# An antibody Fv against a ferroxidase

A tryptophan, the first of two in a row, marks a site on a ferroxidase from Stramenopiles. Around it, strands and loops present prolines, serines and arginines, and a helix contributes a glutamate.

Target sequence: MEENQFVRLADSALEEIFDSMGDVEDAIDDADITLSQGVLKIDLAHAGSWVINRQVPNKQLWWSSPLSGPRRYEYNPKSKCWENTRDKTELKNLLKREIEEAIGATVRL

Starting antibody Fv: VH: EVQLVESGGGLVQPGGSLRLSCAASGFTVSDDGMHWVRQAPGKGLEWVASIFLPFGTTYYADSVKGRFTISADTSKNTAYLQMNSLRAEDTAVYYCARGDEDLMTLFVYWGQGTLVTVSS VL: DIQMTQSPSSLSASVGDRVTITCRASQSINTDLAWYQQKPGKAPKLLIYSTSNLHSGVPSRFSGSRSGTDFTLTISSLQPEDFATYYCQQYYRVPWTFGQGTKVEIK

The predicted pose of the binder on its target:
């Protein structure tokens, strides 16, 4: 994968997640969700912070979760999903589960 | 190859403080997770704290939250554990550990440990 | 917190024996289970990650498996260097937690 293609795919994924955070902001009064320069931060106050950023040299999205710790994701062009490098599980599925658990409500991811 | 060397252990009174250091070689601290795991004499293993770079996110066991602080100095390739308000139950050998690129939350490389004794 | 319960606490075995150690998680941890070996006076050593994957340099006589929340470490033919204490550890959820350990002793 070319570096420019990776950056476009990664930034698109981060933007899509960022844009879907309305349900989270409705459920948590002190939520602070930011996306800047390829770093998405989802701060849910007492529930902790998730951070997802692009790592251009590795062509990966790097994930940090207050519930499950860090993970690394690579884009699979066949499935068109970002998959965990070890167990092949999909980033958005895990994020949805952890956010829903943290806030006690359903989110659209 | 990959080496981790702990230092800073010793005897301290309850309520006291110690700062442990973990000097790393054969890898760059800024690339992976650094961990502290402790083992009380004759007991099992207990995870204490982790830091993951480059974000600097930190995680702590409930038994040490608010008393211990994990940090890293990338210019010195060293991780630290600042231990405050020490208690007798904090007596243990403290191991520094490191993950690997695909195993960041696991304890792949270990130091030889440094003994902390908290006693009157 | 996810508690990890190992059994047995200790066992005695002879060289060549098949040894089985179990670890039960108090809730689902998927496959995020590791096994460590620790010899007296030494730091632990990673043996297995993700339930069944041998870490680099670990002999093939070690294997891991899962049934639901029950995880098993098997040593197919015990060697003299395998007398040690073994720990399971979940890394599915913070706090990361260990089992209490299983000491394997020479008979």
């Amino acid at each position: 994968m070319e570096e420019n293609q990776f950056v476009r795919l990664a930034d698109s994924a981060l933007e899509e997640i960022f844009d879907s955070m309305g349900d989270v902001e409705d459920a948590i009064d002190d939520a602070d969700i930011t996306l800047s320069q390829g770093v998405l931060k989802i701060d849910l106050a007492h529930a902790g912070s998730w951070v997802i950023n692009r790592q251009v040299p590795n062509k990966q999205l790097w994930w940090s979760s207050p519930l499950s710790g860090p993970r690394r994701y690579e884009y699979n062009p066949k499935s068109k999903c970002w998959e965990n490098t070890r167990d092949k599980t999909e980033l958005k599925n895990l994020l949805k589960r952890e956010i829903e658990e943290a806030i006690g409500a359903t989110v659209r991811l | 190859e990959v080496q981790l060397v702990e230092s800073g252990g010793g005897l301290v009174q309850p309520g006291g403080s110690l700062r442990l250091s973990c000097a790393a070689s054969g890898f760059t601290v800024s690339d992976d997770g650094m961990h502290w795991v402790r083992q009380a004499p004759g007991k099992g293993l207990e995870w204490v704290a982790s830091i993951f770079l480059p974000f600097g996110t930190t995680y702590y066991a409930d038994s040490v939250k608010g008393r211990f602080t994990i940090s890293a100095d990338t210019s010195k390739n060293t991780a630290y554990l600042q231990m405050n308000s020490l208690r007798a139950e904090d007596t243990a050998v403290y191991y520094c550990a490191r993950g690997d690129e695909d195993l960041m939350t696991l304890f792949v490389y270990w130091g030889q440990g440094t003994l902390v004794t908290v006693s009157s | 917190d996810i508690q990890m319960t190992q059994s047995p606490s200790s066992l005695s075995a002879s060289v060549g024996d098949r040894v089985t150690i179990t670890c039960r998680a108090s809730q689902s941890i998927n496959t995020d289970l590791a096994w460590y070996q620790q010899k007296p006076g030494k730091a632990p050593k990673l043996l297995i990650y993700s339930t069944s994957n041998l870490h680099s340099g670990v002999p093939s006589r070690f294997s891991g498996s899962r049934s639901g929340t029950d995880f098993t470490l098997t040593i197919s033919s015990l060697q003299p260097e395998d007398f040690a204490t073994y720990y399971c550890q979940q890394y599915y959820r913070v706090p990361w937690t260990f089992g209490q350990g299983t000491k394997v002793e020479i008979k």

Every structure and every change in binding described here came from computation, not measurement. Binder residues carry H: for the heavy chain or L: for the light chain, and unprefixed residues belong to the target. Numbering is sequential along each chain.

## 1. H:T57A and H:M104E

H:T57 in CDR-H2 hydrogen-bonded to S64, and H:M104 in CDR-H3 lay against P70 and R72. The model said that the two mutations strengthened the interface, and both entered the running best.

H:A57 gave up the hydrogen bond, and L:W96 lost its packing on G69. H:E104, however, kept the methionine's contacts and added salt bridges to R72 and R86. Placing a carboxylate between these arginines probably outweighed the losses, although neither mutation was tried alone.

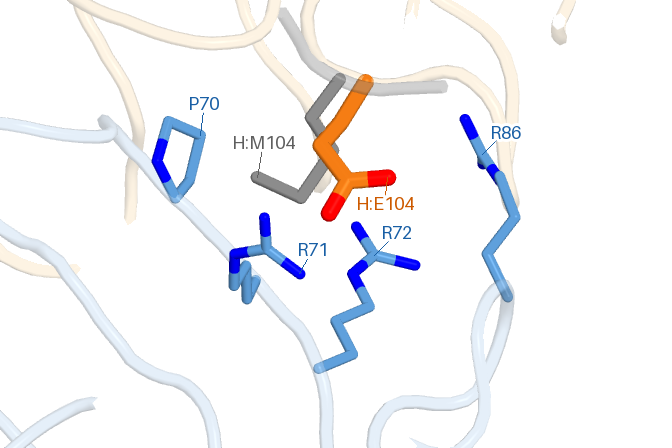
H:M104E beside P70, R71, R72 and R86, with the old side chain gray, the new one orange and target residues blue. Here and below, any dashes link polar atoms that lie close in one sampled model; some don't hold up in repeat predictions, and the text doesn't count them.

## 2. H:E101M and H:E104M

Two CDR-H3 glutamates became methionines. H:E101 had only grazed N58 and R72, whereas H:E104 had paired with R72 and R86. Predicted engagement of the target waned, and the variant was dropped.

H:M101 found no steady contact. H:M104 still rested on P70 and R72 but could not form salt bridges, and the bridge from H:D32 to R72 also disappeared. Lost charge pairing was the likely cost.

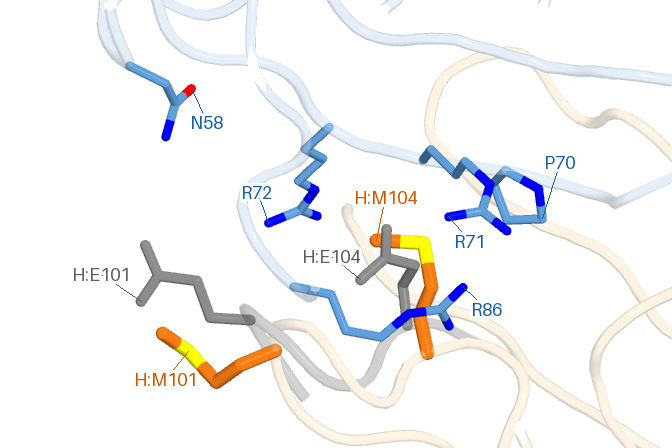
H:E104M and H:E101M with N58, P70, R71, R72 and R86.

## 3. H:F52L, H:Y59N and L:Y92R

In CDR-H2, H:F52 leaned on P70, while H:Y59 hydrogen-bonded to S64 and the S65 backbone and lay over S65 and G69. L:Y92 in CDR-L3 hydrogen-bonded to R97. Put simply, the three mutations were predicted to make the binder stick far less tightly, and none was kept.

The complex could not be modelled reliably. Removing three aromatic rings may have cost too much complementary surface, but their individual shares remained unknown.

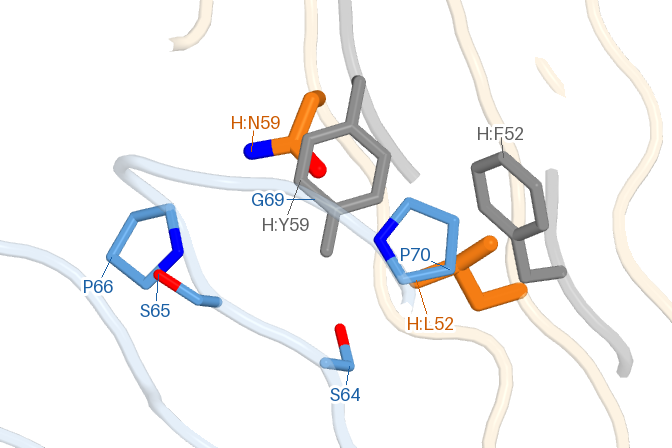
H:Y59N and H:F52L with S64, S65, P66, G69 and P70.

## 4. H:D102Y and L:D32L

H:D102 in CDR-H3 brushed T85 and R86, and L:D32 in CDR-L1 formed a salt bridge with R71. In the prediction, replacing them appeared highly detrimental to binding, so both aspartates stayed.

No dependable placement of the binder emerged. Exchanging two acids for larger, uncharged side chains plausibly suited this arginine-rich surface poorly.

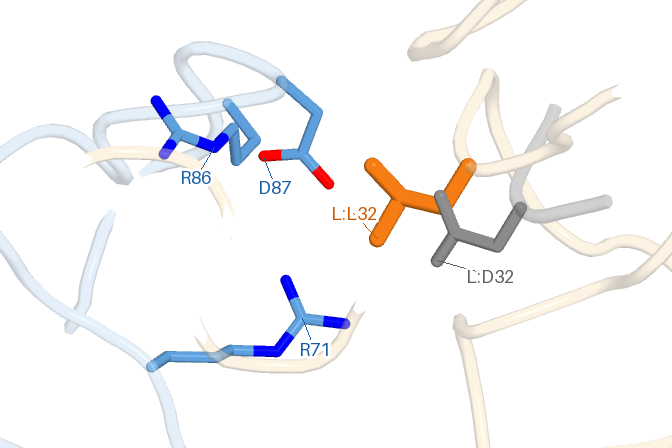
L:D32L with R71, R86 and D87.

## 5. H:Y59R and L:Y91R

Arginine replaced both H:Y59, which contacted S64, S65 and G69, and L:Y91 in CDR-L3, which just reached R86. The pair appeared to impair predicted binding severely and was discarded.

The binding geometry was too uncertain to interpret. Added positive charge near the target's arginines was one possible cause, and loss of the tyrosine's packing another.

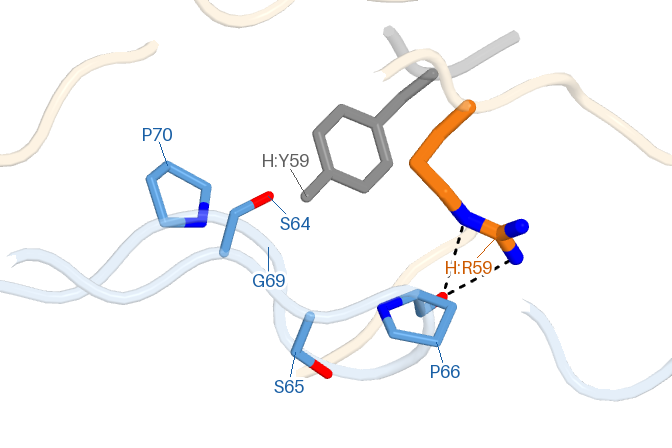
H:Y59R with S64, S65, P66, G69 and P70.

## 6. H:P54A and H:T105S

H:P54 in CDR-H2 sat against W62, and H:T105 in CDR-H3 against P70. According to the model, trimming both greatly strengthened the interface, and the variant became the running best.

H:A54 still met W62, while H:S105 scarcely reached P70. The neighbouring H:F55 left V39 and N53 for W62, W63 and P70, and H:D32 lost its salt bridge to R72. The smaller residues may have let the phenylalanine settle against the tryptophans and proline, whose rings suit an aromatic partner.

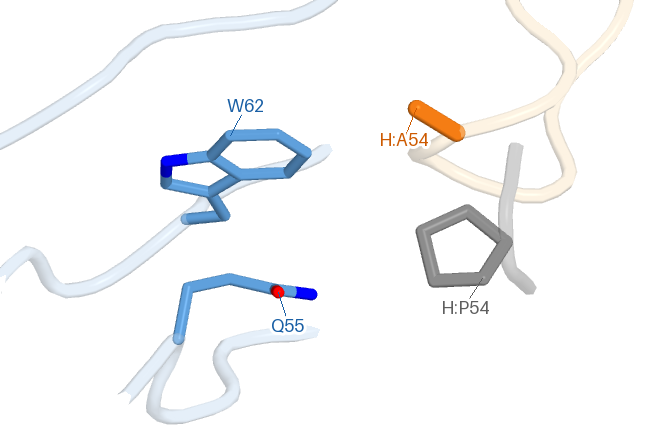
H:P54A with Q55 and W62.

## 7. L:Y92N and L:W96Y

In CDR-L3, L:Y92 now lightly touched S68, R71 and R97, and L:W96 covered G69. Computed engagement of the target intensified, and both mutations were carried forward.

L:N92 skimmed S68 and R71, L:Y96 made faint contact with G69 and P70, and L:V94 stopped packing against L67. These contacts did not explain the gain.

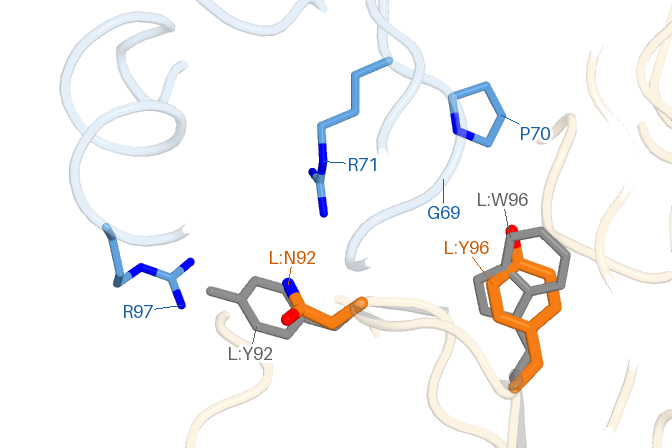
L:Y92N and L:W96Y with G69, P70, R71 and R97.

## 8. H:F55V and H:E104Q

H:F55 nestled against W62, W63, P70, R71 and R72, while H:E104 by now only grazed P70 and R72. In short, this variant was expected to stick much less tightly, and it was set aside.

H:V55 reached only W62 and S64, and H:Q104 lay against R72. New polar contacts from H:D31 and H:D32 to R72, and from H:Y59 to S64, did not compensate. Losing the ring's broad packing probably mattered, though neutralising H:E104 may have contributed.

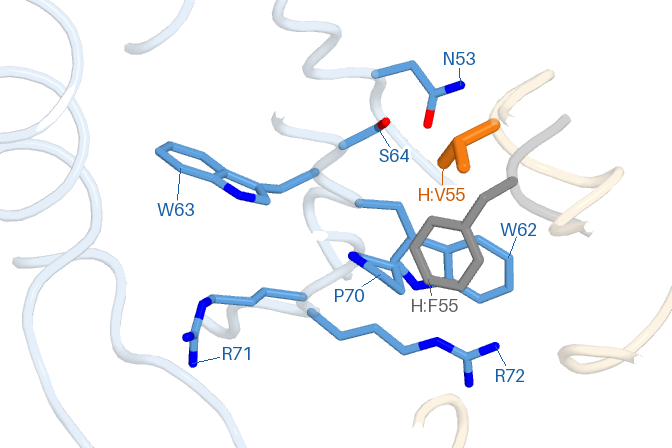
H:F55V with N53, W62, W63, S64, P70, R71 and R72.

## 9. H:Y59R and H:D102S

H:Y59 hydrogen-bonded to the S65 backbone and rested on G69, and H:D102 made marginal contact with T85 and R86. The mutations appeared strongly detrimental to modelled binding, and neither was retained.

H:R59 hydrogen-bonded to both S64 and the S65 backbone but no longer covered G69, while H:S102 brushed R86. Hydrogen bonds alone seemed insufficient. Like variant 5, this one removed the ring and made the binder more positive opposite a basic site.

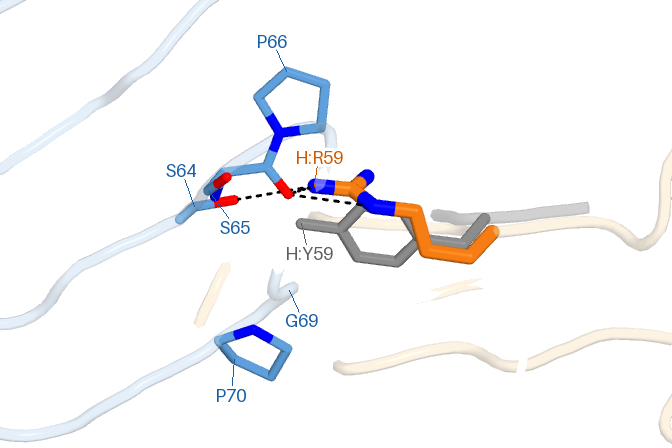
H:Y59R with S64, S65, P66, G69 and P70.

## 10. H:F55L and H:A57V

Within CDR-H2, H:F55 spanned the tryptophan pair and P70 through R72, and H:A57 just reached S64. The mutations appeared to impair predicted binding, leaving the running best in place.

H:L55 packed against W62, W63 and S64, and H:V57 against S64. Polar contacts to S64 and R72 formed elsewhere, but the leucine missed P70 through R72. It seemed only a partial substitute for the flat ring.

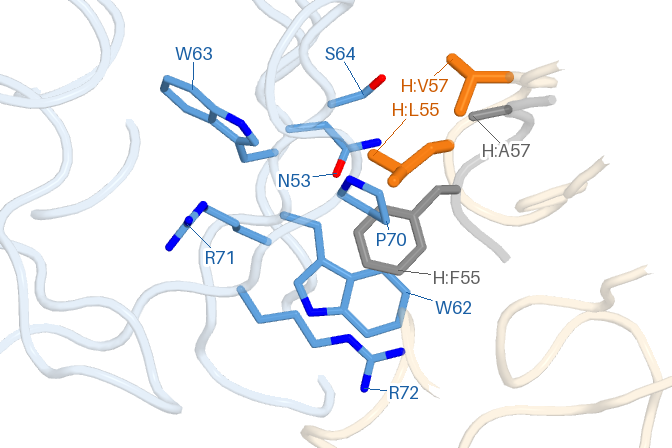
H:F55L and H:A57V with N53, W62, W63, S64, P70, R71 and R72.

## 11. L:Y91G and L:Y96R

L:Y91 leaned on R86, and L:Y96 skimmed G69 and P70. The model said that replacing both left the interface essentially intact, and the running best stood.

L:G91 made no lasting contact, L:R96 hydrogen-bonded to the S68 backbone, and L:V94 regained its packing on L67. Gains may have offset losses, or neither tyrosine contributed much.

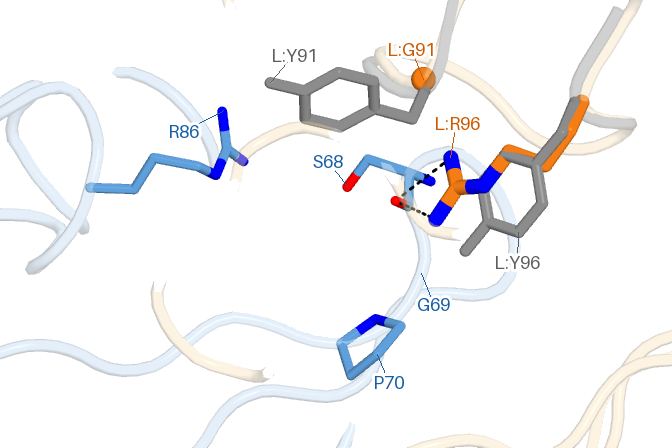
L:Y96R and L:Y91G with S68, G69, P70 and R86.

## 12. H:F55W and L:Y96H

Two rings were exchanged: that of H:F55, against W62, W63 and P70 through R72, and that of L:Y96, at the fringe of G69 and P70. Predicted engagement waned sharply, and the variant was rejected.

H:W55 packed broadly and hydrogen-bonded to the backbones of W63 and R71, while L:H96 grazed S68. Further contacts to P70 and R72 appeared elsewhere. The contacts therefore did not account for the loss; strain from the larger indole was possible, as was a cost from the histidine.

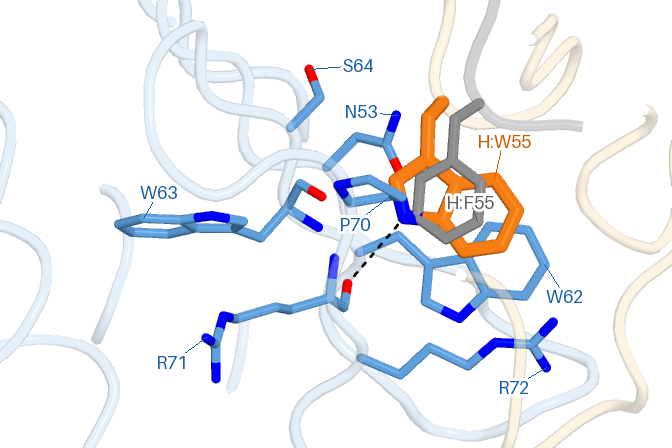
H:F55W with N53, W62, W63, S64, P70, R71 and R72.

## 13. H:F55S and L:S50M

Serine replaced H:F55 on the patch around W62 and P70, and methionine replaced L:S50 in CDR-L2, which had scarcely touched R86. Put simply, the binder was predicted to stick far less tightly, and neither mutation was kept.

H:S55 retained only a glancing contact with S64. L:M50 packed against R86, and H:E104 against P70 and R72, but these gains probably could not replace a large nonpolar ring.

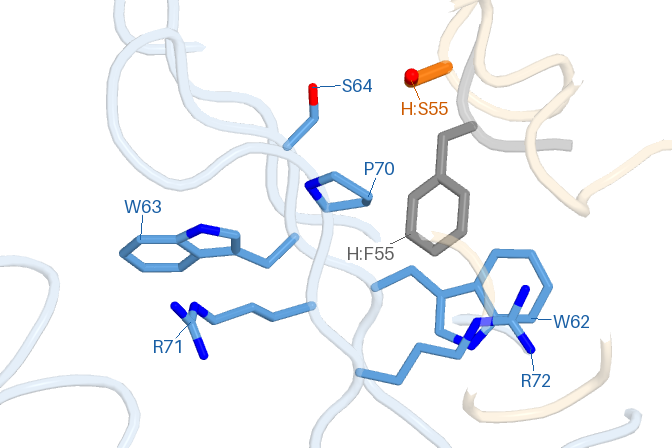
H:F55S with W62, W63, S64, P70, R71 and R72.

## 14. H:D31N and L:I29V

H:D31 in CDR-H1 brushed R72, and L:I29 in CDR-L1 had no persistent target contact. The mutations appeared largely inconsequential for computed binding and were not adopted.

H:N31 still brushed R72, and L:V29 likewise found no partner. Conservative changes at the periphery presumably had little to disturb.

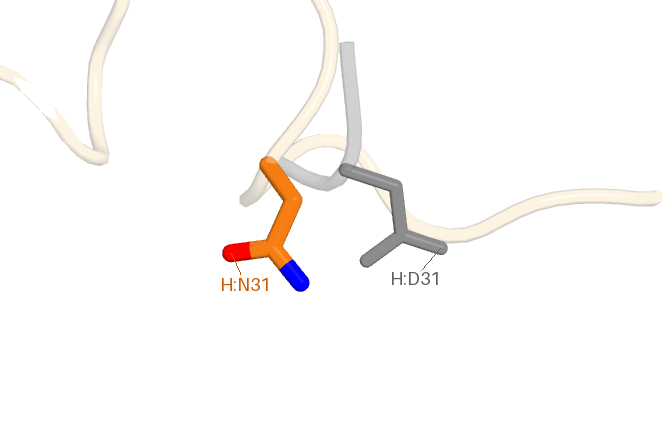
H:D31N, with no target residue near enough to be drawn.

## 15. L:D32W and L:R93H

L:D32 formed salt bridges with R71 and R86, close to the like-charged D87. L:R93 in CDR-L3 lay along L67 and paired with the target's E101, close to R97. The mutations appeared to impair modelled binding and were dropped.

L:W32 packed against R71, R86 and D87 and hydrogen-bonded to D87, whereas L:H93 hardly reached L67. Both like-charge encounters were gone, but losing the salt bridges probably cost more.

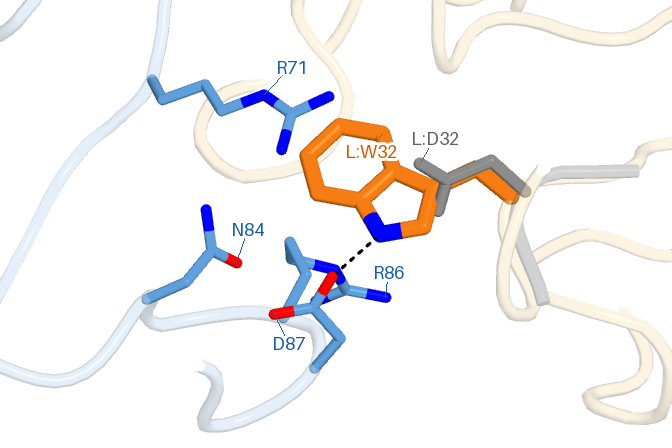
L:D32W with R71, N84, R86 and D87.

## 16. H:E101P, H:L103D and H:F107M

In CDR-H3, H:E101 lightly touched R72, while H:L103 and H:F107 made no steady target contact. The model said that the three mutations strengthened the interface, and all joined the running best.

H:P101 hydrogen-bonded to R72 through its backbone. H:D103 packed against R86 and formed a salt bridge with it, as L:Y91 lost its packing there, and H:M107 remained without a partner. The new charge pair was a plausible source of the gain, perhaps helped by proline stiffening the loop, but the effects were not separated.

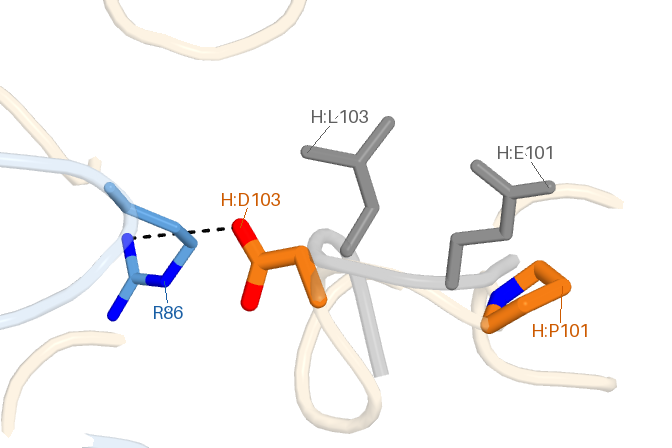
H:E101P and H:L103D with R86.

## What the target wants from a binder

Variant 16 was the overall best, with a confidently modelled interface and far better predicted binding than the start. It carried H:P54A, H:T57A, H:E101P, H:L103D, H:M104E, H:T105S, H:F107M, L:Y92N and L:W96Y.

Final sequence: VH: EVQLVESGGGLVQPGGSLRLSCAASGFTVSDDGMHWVRQAPGKGLEWVASIFLAFGATYYADSVKGRFTISADTSKNTAYLQMNSLRAEDTAVYYCARGDPDDESLMVYWGQGTLVTVSS VL: DIQMTQSPSSLSASVGDRVTITCRASQSINTDLAWYQQKPGKAPKLLIYSTSNLHSGVPSRFSGSRSGTDFTLTISSLQPEDFATYYCQQYNRVPYTFGQGTKVEIK

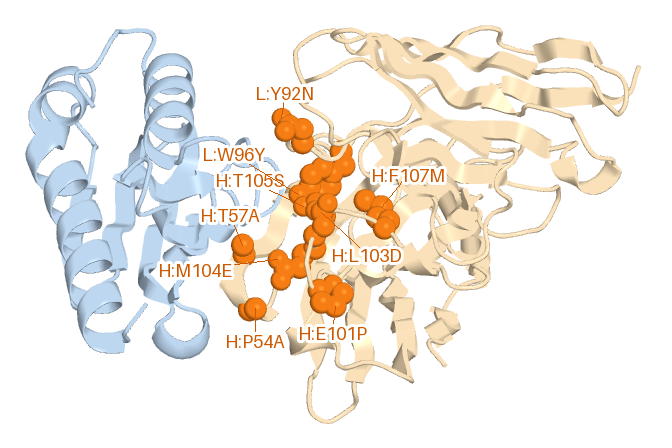
The final complex, with the target pale blue, the binder pale orange and side chains that differ from the start as orange spheres.

The predictions favored an aromatic CDR-H2, with H:F55 on W62, W63 and P70, a small H:A54 beside it, H:F52 on P70, and H:Y59 along S65, P66 and G69. Around this core they favored acids facing the arginines: H:E104 at R72, and H:D103 and L:D32 at R86. L:R93 supplied the opposite charge for the target's E101, while backbone hydrogen bonds joined H:P101 to R72, L:N92 to R71 and L:V94 to L67.

Because mutations always came in groups, each positional preference remained an inference. Changes at H:D31, L:I29, L:Y91 and L:Y96 could be tolerated. The predictions argued against making H:F55 either smaller or larger, replacing H:Y59, or trading the central salt bridges for uncharged bulk.